A nanobody against a DUF1934 protein

The target was a DUF1934 domain-containing protein from Eggerthia catenaformis, possibly a single domain of it.

Target sequence: MNKQIHYKAIFQNNQNQNKVEYCRIGNYEYQESLHHLSFDIEETPVHISYNEHQVKLVHGTSELNFKKDIEIANSYQTPYGNIEMISKIRNMKADDHKLHLIYDLYQDNHLITTVYLLVKFEDIHS

Starting nanobody, numbered sequentially along the chain: QVQLQESGGGLVQAGGSLRLSCAASGSISIFNQMGWYRQAPGKQREFVAISVMSFTLYAGSVKGRFTISRDNAKNTVYLQMNSLEPEDTAVYYCNVEKGGRSYWGQGTQVTVSA

Folding the sequences together gives this model.
């Protein structure tokens, strides 16, 4: 089902903050108790799967997994080796029309980024 | 197609610093992974550092000494290498992951003398 998708993110580390905002036509499906969103940002495919307990974020070849109330390991692949990161949800509000996710990523017990992500989707109107 | 040009390599004494630069042709977004890899003589190419979206990841052997940064307006990624050791001697390669493809520069030699 096609939806109007609003993607807004604030990417923050110790010294820098980057804000992005996109509005795209994308696909929405609800399957296996997960909300699935698919759309493109600047030639990068984006897939977001979520419910009230978990989130998977795929931006191109980057896949990050999150679970509410628990830190989980993510194996990040590079052409010459895998790198472990730990993901942690700081706060999440999720329903059938939005995902509001604040998350942290760690490497070797060091916070490397905090991201404030808001994804809203709605029916397409003329 | 992405073409990559590294610069900034050279000869430096142990304890010294170098800054590598890599300029990419064409538009590179924050969602495109940019990174540095290195290959010492007789060894496999290995991961050094990557930058994607807002996060950076480092190989354990360089963490705390090397810093990756990028300027998306200039389609350029940098590697600041501090406290260099002879074991850092290698050809350093720039990489971009875009459109399901890996793009590589020709490499820049870094030589750290005792």
């Amino acid at each position: 089902m096609n939806k109007q998708i609003h993607y807004k993110a604030i990417f923050q580390n110790n010294q820098n903050q980057n804000k992005v905002e996109y509005c795209r036509i994308g696909n929405y499906e609800y399957q296996e108790s997960l909300h699935h969103l698919s759309f493109d940002i600047e030639e990068t495919p984006v897939h977001i799967s979520y419910n009230e307990h978990q989130v998977k974020l795929v931006h191109g070849t980057s896949e990050l997994n999150f679970k509410k109330d628990i830190e989980i390991a993510n194996s990040y692949q590079t052409p010459y080796g895998n790198i472990e990161m730990i993901s942690k949800i700081r706060n999440m509000k999720a329903d059938d029309h939005k995902l509001h996710l604040i998350y942290d990523l760690y490497q070797d017990n060091h916070l490397i980024t905090t991201v404030y992500l808001l994804v809203k989707f709605e029916d397409i109107h003329s | 197609q992405v073409q990559l040009q590294e610069s900034g390599g050279g000869l430096v004494q142990a304890g010294g610093s170098l800054r590598l630069s890599c300029a990419a042709s064409g538009s590179i977004s924050i969602f495109n992974q940019m990174g540095w890899y290195r290959q010492a003589p007789g060894k496999q190419r290995e991961f050094v550092a990557i930058s994607v979206m807002s996060f950076t990841l480092y190989a354990g052997s360089v963490k705390g000494r090397f810093t990756i940064s990028r300027d998306n307006a200039k389609n350029t990624v940098y590697l600041q290498m501090n406290s260099l050791e002879p074991e850092d001697t290698a050809v350093y390669y720039c990489n971009v992951e875009k459109g399901g493809r890996s793009y590589w520069g020709q490499g820049t030699q870094v030589t750290v003398s005792a």

All structures and binding effects described here were predicted by computation, and none was measured in a laboratory.

Trial 1. The first change was p.Thr56Ile in the binder's CDR2, where threonine only grazed target Gln107 and Ile112. The predicted hold on the target was neither tighter nor looser, so the starting design remained the incumbent. Isoleucine merely brushed Ile112, suggesting that this position lay too far out for a greasier side chain to help.

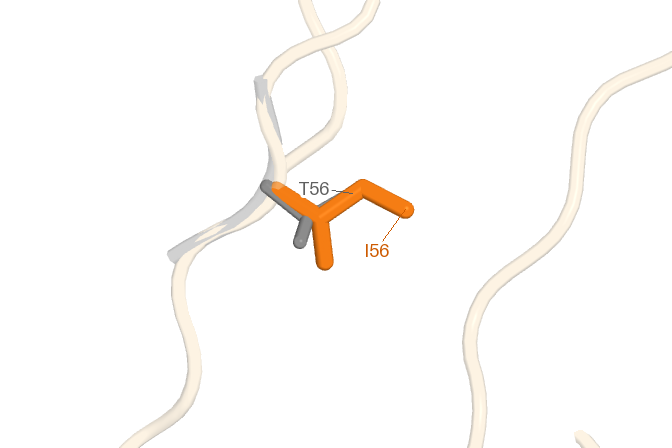
The p.Thr56Ile site, with the old side chain gray and the new one orange; target residues, blue in these close-ups, are too distant to appear here. In every panel, a dashed line is a polar contact in that particular model; the text follows the consensus of the predictions, so the two can differ.

Trial 2. Binder Gln33, in CDR1, hydrogen-bonded to target Tyr76. With p.Gln33Tyr, binding was predicted to be poorer. The new ring lay against target Thr78 and Pro79, the hydrogen bond disappeared, and the nanobody settled differently. The bulkier residue probably could not fit without disturbing neighbouring contacts.

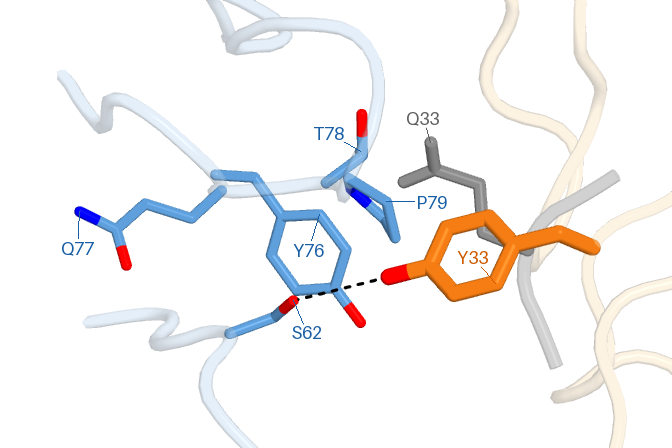
The p.Gln33Tyr site with target Tyr76, Thr78 and Pro79.

Trial 3. The change p.Phe55Pro removed a CDR2 ring nestled among target Tyr76, Met85, Leu105, Ile112 and Thr113. The short version was that binding was expected to be worse. Proline reached only Leu105 and Thr113, probably leaving a largely hydrophobic patch underfilled while also constraining the loop's backbone.

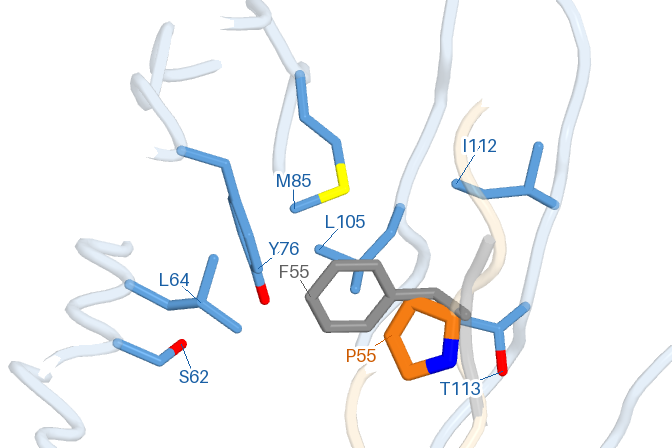
The p.Phe55Pro site with target Tyr76, Met85, Leu105, Ile112 and Thr113.

Trial 4. Variant p.Leu57Gln replaced a CDR2 leucine that rested against target Tyr76, Ile83, Met85 and Gln107. Predicted affinity decreased relative to the incumbent. Of those partners glutamine kept only Ile83, and the binder moved on the target. A polar amide seemed a poor match for this mostly nonpolar surface.

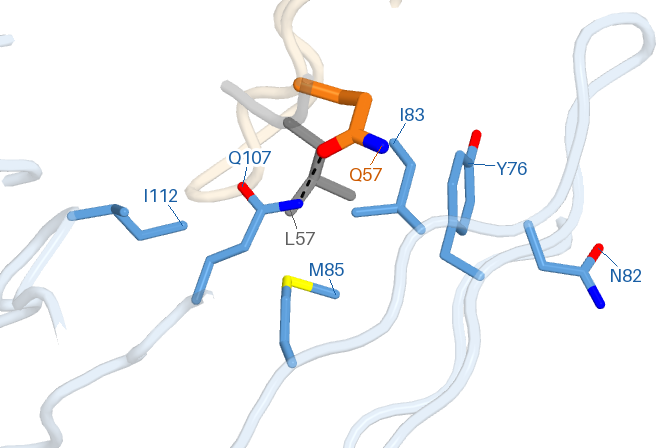
The p.Leu57Gln site with target Tyr76, Ile83, Met85 and Gln107.

Trial 5. The change p.Leu57Arg put a positive charge in place of the same leucine. The complex was predicted to form far less readily than the incumbent's. Arginine also retained only target Ile83, and the binder again repositioned. A charged group is costly to strip of water, which may explain why it fared worse than the amide.

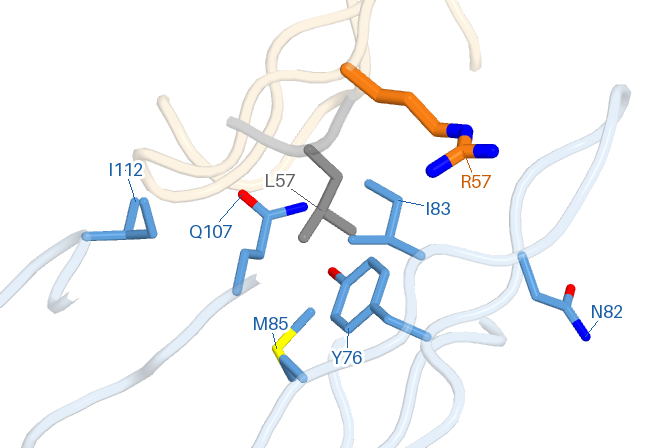
The p.Leu57Arg site with target Tyr76, Ile83, Met85 and Gln107.

Trial 6. The changes p.Ser54Thr and p.Tyr58Phe came together in CDR2, where Ser54 touched target Phe11 and the backbone of Tyr58 hydrogen-bonded to target Gln107. The modelled hold was about as tight as before, and the incumbent stayed. Thr54 added contact with target Asn18 and a backbone hydrogen bond to Asn13, while binder Phe55 lost target Tyr76. Phe58 kept the bond to Gln107, which needed no side-chain hydroxyl.

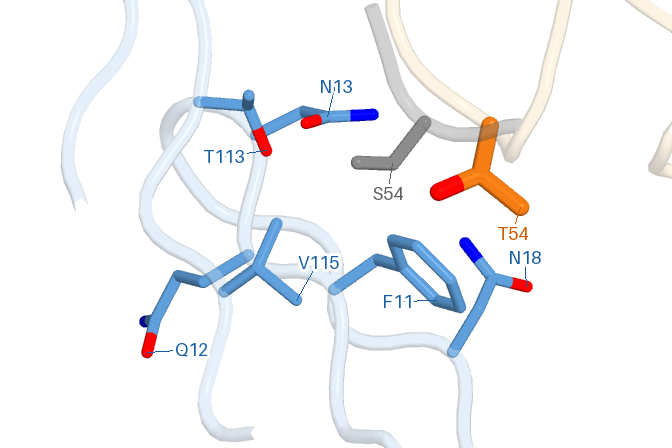
The p.Ser54Thr site with target Phe11, Asn13 and Asn18.

Trial 7. Binder Val52, in CDR2, skimmed target Tyr76. If lengthened by p.Val52Ile, it was predicted to give comparable binding, and the change was not kept. Isoleucine met Tyr76 more fully, but binder Phe55 lost its own contact with that ring, so one interaction may simply have replaced another.

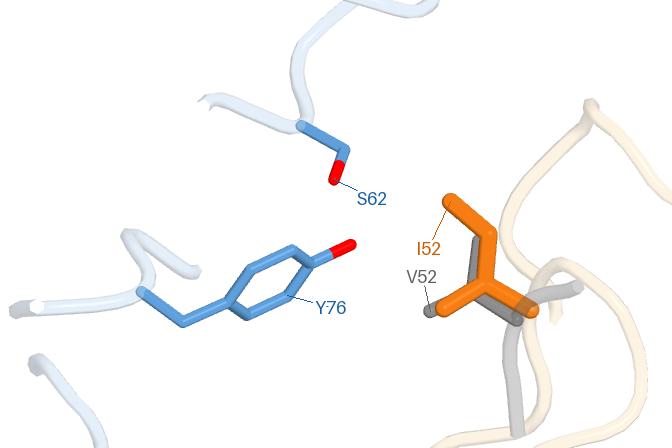
The p.Val52Ile site with target Ser62 and Tyr76.

Trial 8. The changes p.Asn32Thr in CDR1 and p.Gly100Arg in CDR3 replaced residues that had no lasting contact with the target. In short, better binding was predicted, and this design became the incumbent. Neither new residue engaged the target consistently, although binder Lys98 gained a salt bridge to target Glu43. An indirect effect on loop shape or charge was possible, but the contacts did not settle the cause, and neither change could be credited alone.

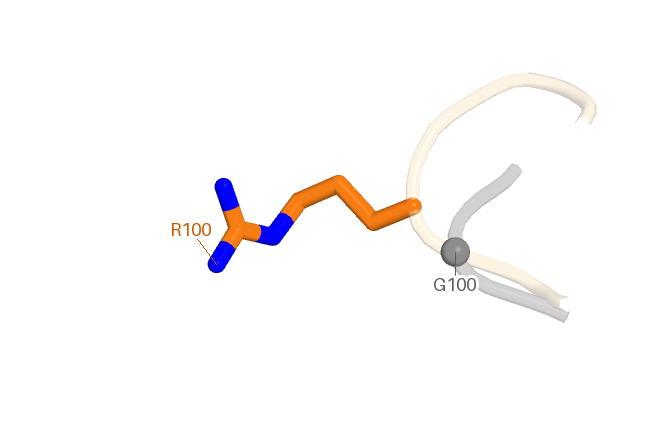
The p.Gly100Arg site, with no target residue near enough to be drawn.

Trial 9. Variant p.Leu57Lys altered the leucine seated against target Tyr76, Ile83, Met85 and Gln107. Computed affinity fell far below the incumbent's. Lysine hydrogen-bonded to the backbone of target Asn82 but kept only Ile83 of the old partners, and binder Tyr37 lost target Thr78 and Pro79. As with glutamine and arginine, a polar tip apparently could not replace leucine's hydrophobic fit.

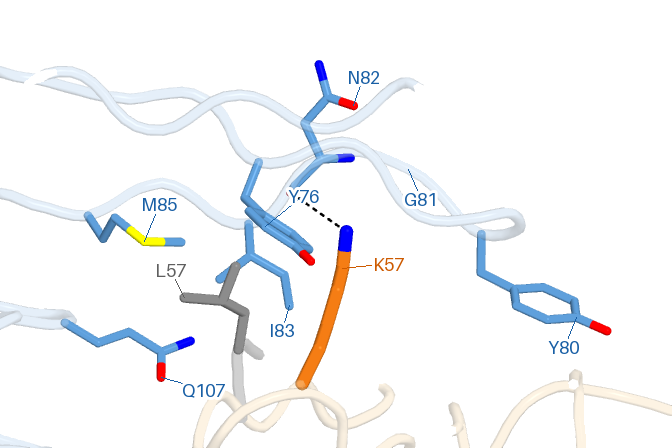
The p.Leu57Lys site with target Tyr76, Asn82, Ile83, Met85 and Gln107.

Trial 10. The changes p.Ile30Val in CDR1 and p.Ser54Pro both affected residues touching target Phe11; in the incumbent, Ser54 also hydrogen-bonded to target Asn13 and Thr113. The complex was expected to form less readily. Val30 left Phe11 and only grazed target Val20 and Tyr22. Pro54 reached target Leu64, Tyr103 and Val115 but lost the Asn13 bond, while binder Phe55 lost target Ile112 and Thr113. The shorter side chain, a reshaped CDR2 or both could have been responsible.

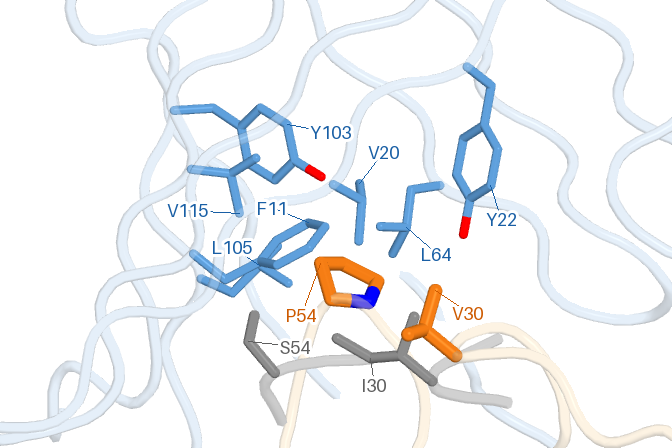
The p.Ser54Pro and p.Ile30Val sites with target Phe11, Val20, Tyr22, Leu64, Tyr103 and Val115.

Trial 11. The change was p.Gly99Pro, at a CDR3 glycine with no persistent target partner. The predicted hold was tighter, and the proline was carried forward. Its ring settled against target Pro45, Gly60 and Thr61, while binder Ser27 gained a hydrogen bond to target Glu43 and binder Glu97 reached Thr61. Proline plausibly both supplied contact surface and stiffened a flexible loop.

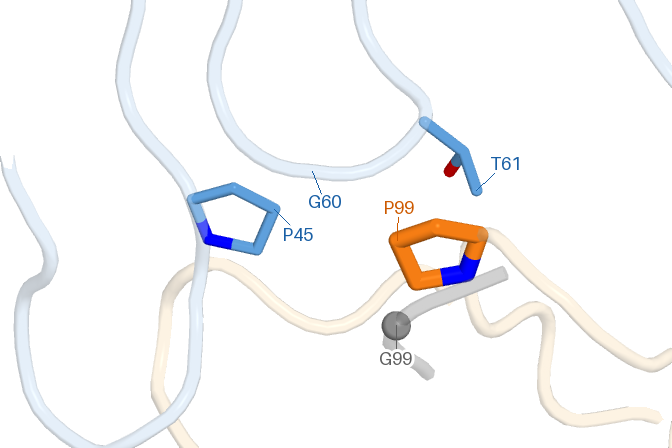
The p.Gly99Pro site with target Pro45, Gly60 and Thr61, the old binder overlaid on the new pose.

Trial 12. Binder Phe31, in CDR1, lay among target Tyr22, Ile41, Thr44 and His59, and binder Glu97, in CDR3, touched target Thr61 and Pro79. If p.Phe31Gln and p.Glu97Tyr were made together, binding was predicted to be far poorer. Gln31 traded the old partners for target Phe11 and a hydrogen bond to target Tyr7, Tyr97 kept only Pro79, and the nanobody sat differently. Losing the well-enclosed ring was a plausible cause, though its effect could not be separated from the tyrosine's.

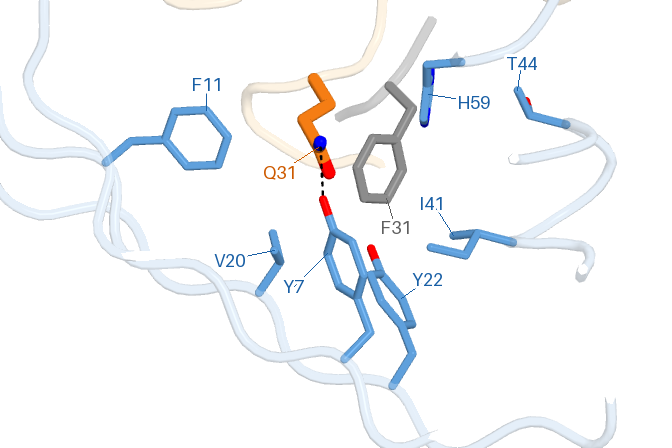
The p.Phe31Gln site with target Tyr7, Phe11, Tyr22, Ile41, Thr44 and His59.

Trial 13. The change p.Glu97Gln neutralised that same glutamate beside target Thr61 and Pro79. In brief, no real difference in binding was predicted, and the incumbent stood. Glutamine kept Pro79 and lost Thr61, suggesting that neither the charge nor the Thr61 contact mattered much.

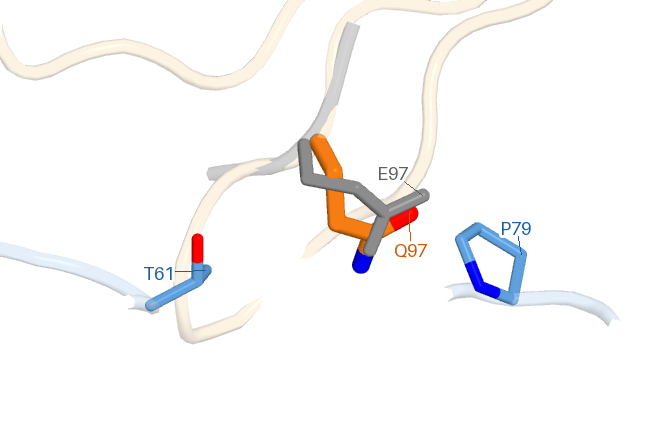
The p.Glu97Gln site with target Thr61 and Pro79.

Trial 14. Variant p.Ser54Phe replaced the serine that touched target Phe11 and hydrogen-bonded to target Asn13 and Thr113. Predicted affinity increased, making this the incumbent. The ring spread across target Phe11, Asn18 and Val20, giving up the Thr113 bond but keeping the backbone bond to Asn13. It probably covered more of this surface than threonine had, without restricting the backbone as proline would. Elsewhere, binder Ser29 gained a hydrogen bond to target Thr44, and binder Gln33 lost its bond to target Tyr76.

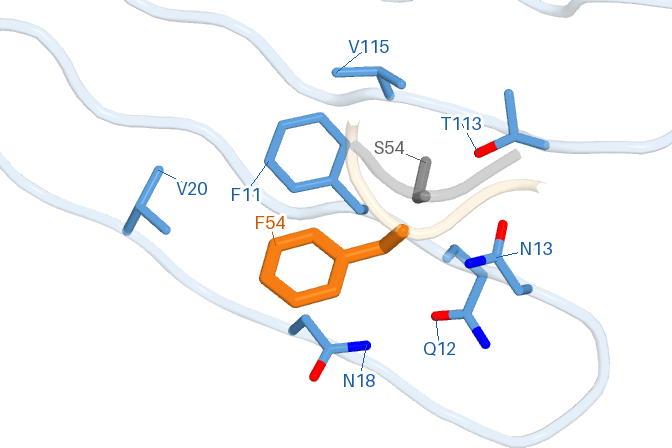
The p.Ser54Phe site with target Phe11, Asn13, Asn18, Val20 and Thr113.

Trial 15. The change p.Val52Lys replaced a valine in light contact with target Ser62 and Tyr76. The complex was predicted to form less readily. Lysine hydrogen-bonded to target Ser62 and the backbone of His59, but those bonds perhaps did not repay the cost of partly burying a charge where nonpolar isoleucine had been tolerated.

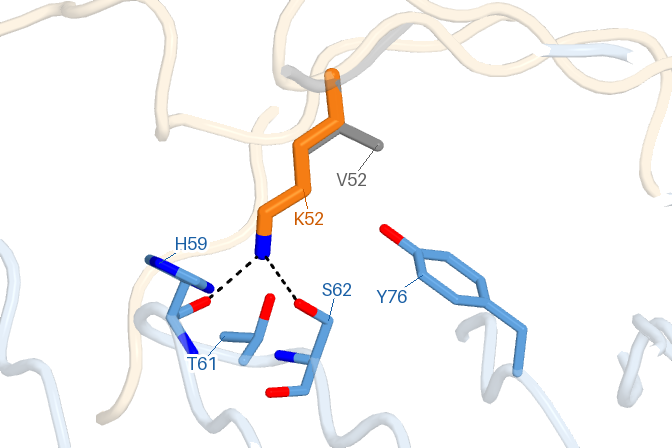
The p.Val52Lys site with target His59, Ser62 and Tyr76.

Trial 16. The changes were p.Met53Gln and p.Tyr58Glu in CDR2, where Met53 lay against target Phe11 and His59 and the Tyr58 backbone bonded to target Gln107. The modelled hold was looser. Gln53 lost His59, Glu58 only brushed Gln107, and binder Lys63 lost its salt bridge to target Asp108. Reduced hydrophobic contact or a new negative charge competing with Asp108 might explain this, but neither change was tried alone.

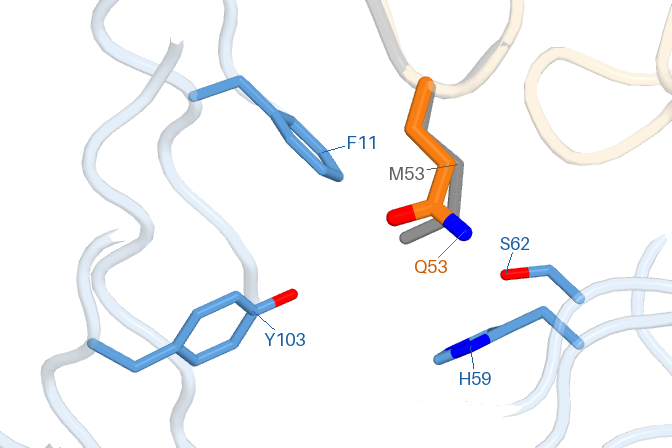
The p.Met53Gln site with target Phe11, Ser62 and His59.

The best design came from trial 14 and carried p.Asn32Thr, p.Ser54Phe, p.Gly99Pro and p.Gly100Arg. It was predicted to bind far better than the starting nanobody, and its interface was modelled with confidence.

Final sequence: QVQLQESGGGLVQAGGSLRLSCAASGSISIFTQMGWYRQAPGKQREFVAISVMFFTLYAGSVKGRFTISRDNAKNTVYLQMNSLEPEDTAVYYCNVEKPRRSYWGQGTQVTVSA

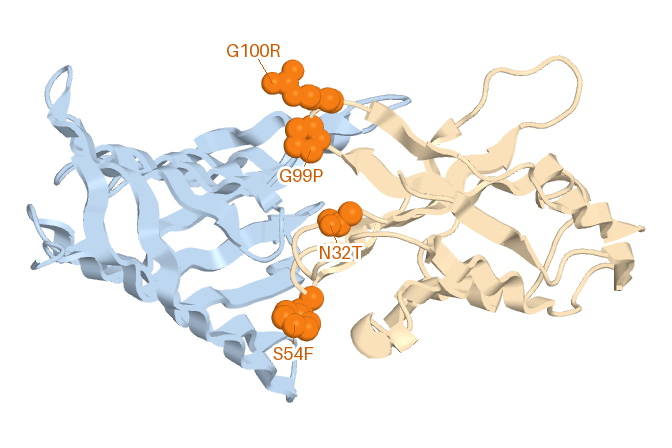
The whole final complex, with the target pale blue, the binder pale orange and the side chains that differ from the start shown as orange spheres.

Against this target, the predictions favored hydrophobic coverage of the strands. In the binder's CDR2, that meant a leucine at 57 against target Tyr76, Ile83 and Met85, a large ring at 55 against Leu105 and Ile112, and another at 54 across Phe11 and Val20. In CDR3 they favored proline at 99, beside target Pro45 and Gly60. Binder Thr32 and Arg100 were supported only as a pair, and Ile30, Phe31 and Met53 only by the poorer showing of paired changes. In the binder's framework, which was never varied, Tyr37, Arg45 and Trp104 gathered around target Tyr80, and Lys63 paired with target Asp108.

The predictions tolerated conservative changes at binder positions 52, 56 and 97. They disfavored polar and especially positively charged residues at 57, lysine at 52, proline at 55 and tyrosine at 33. New hydrogen bonds did not rescue lysine at either 52 or 57, where nonpolar side chains remained the favored choice.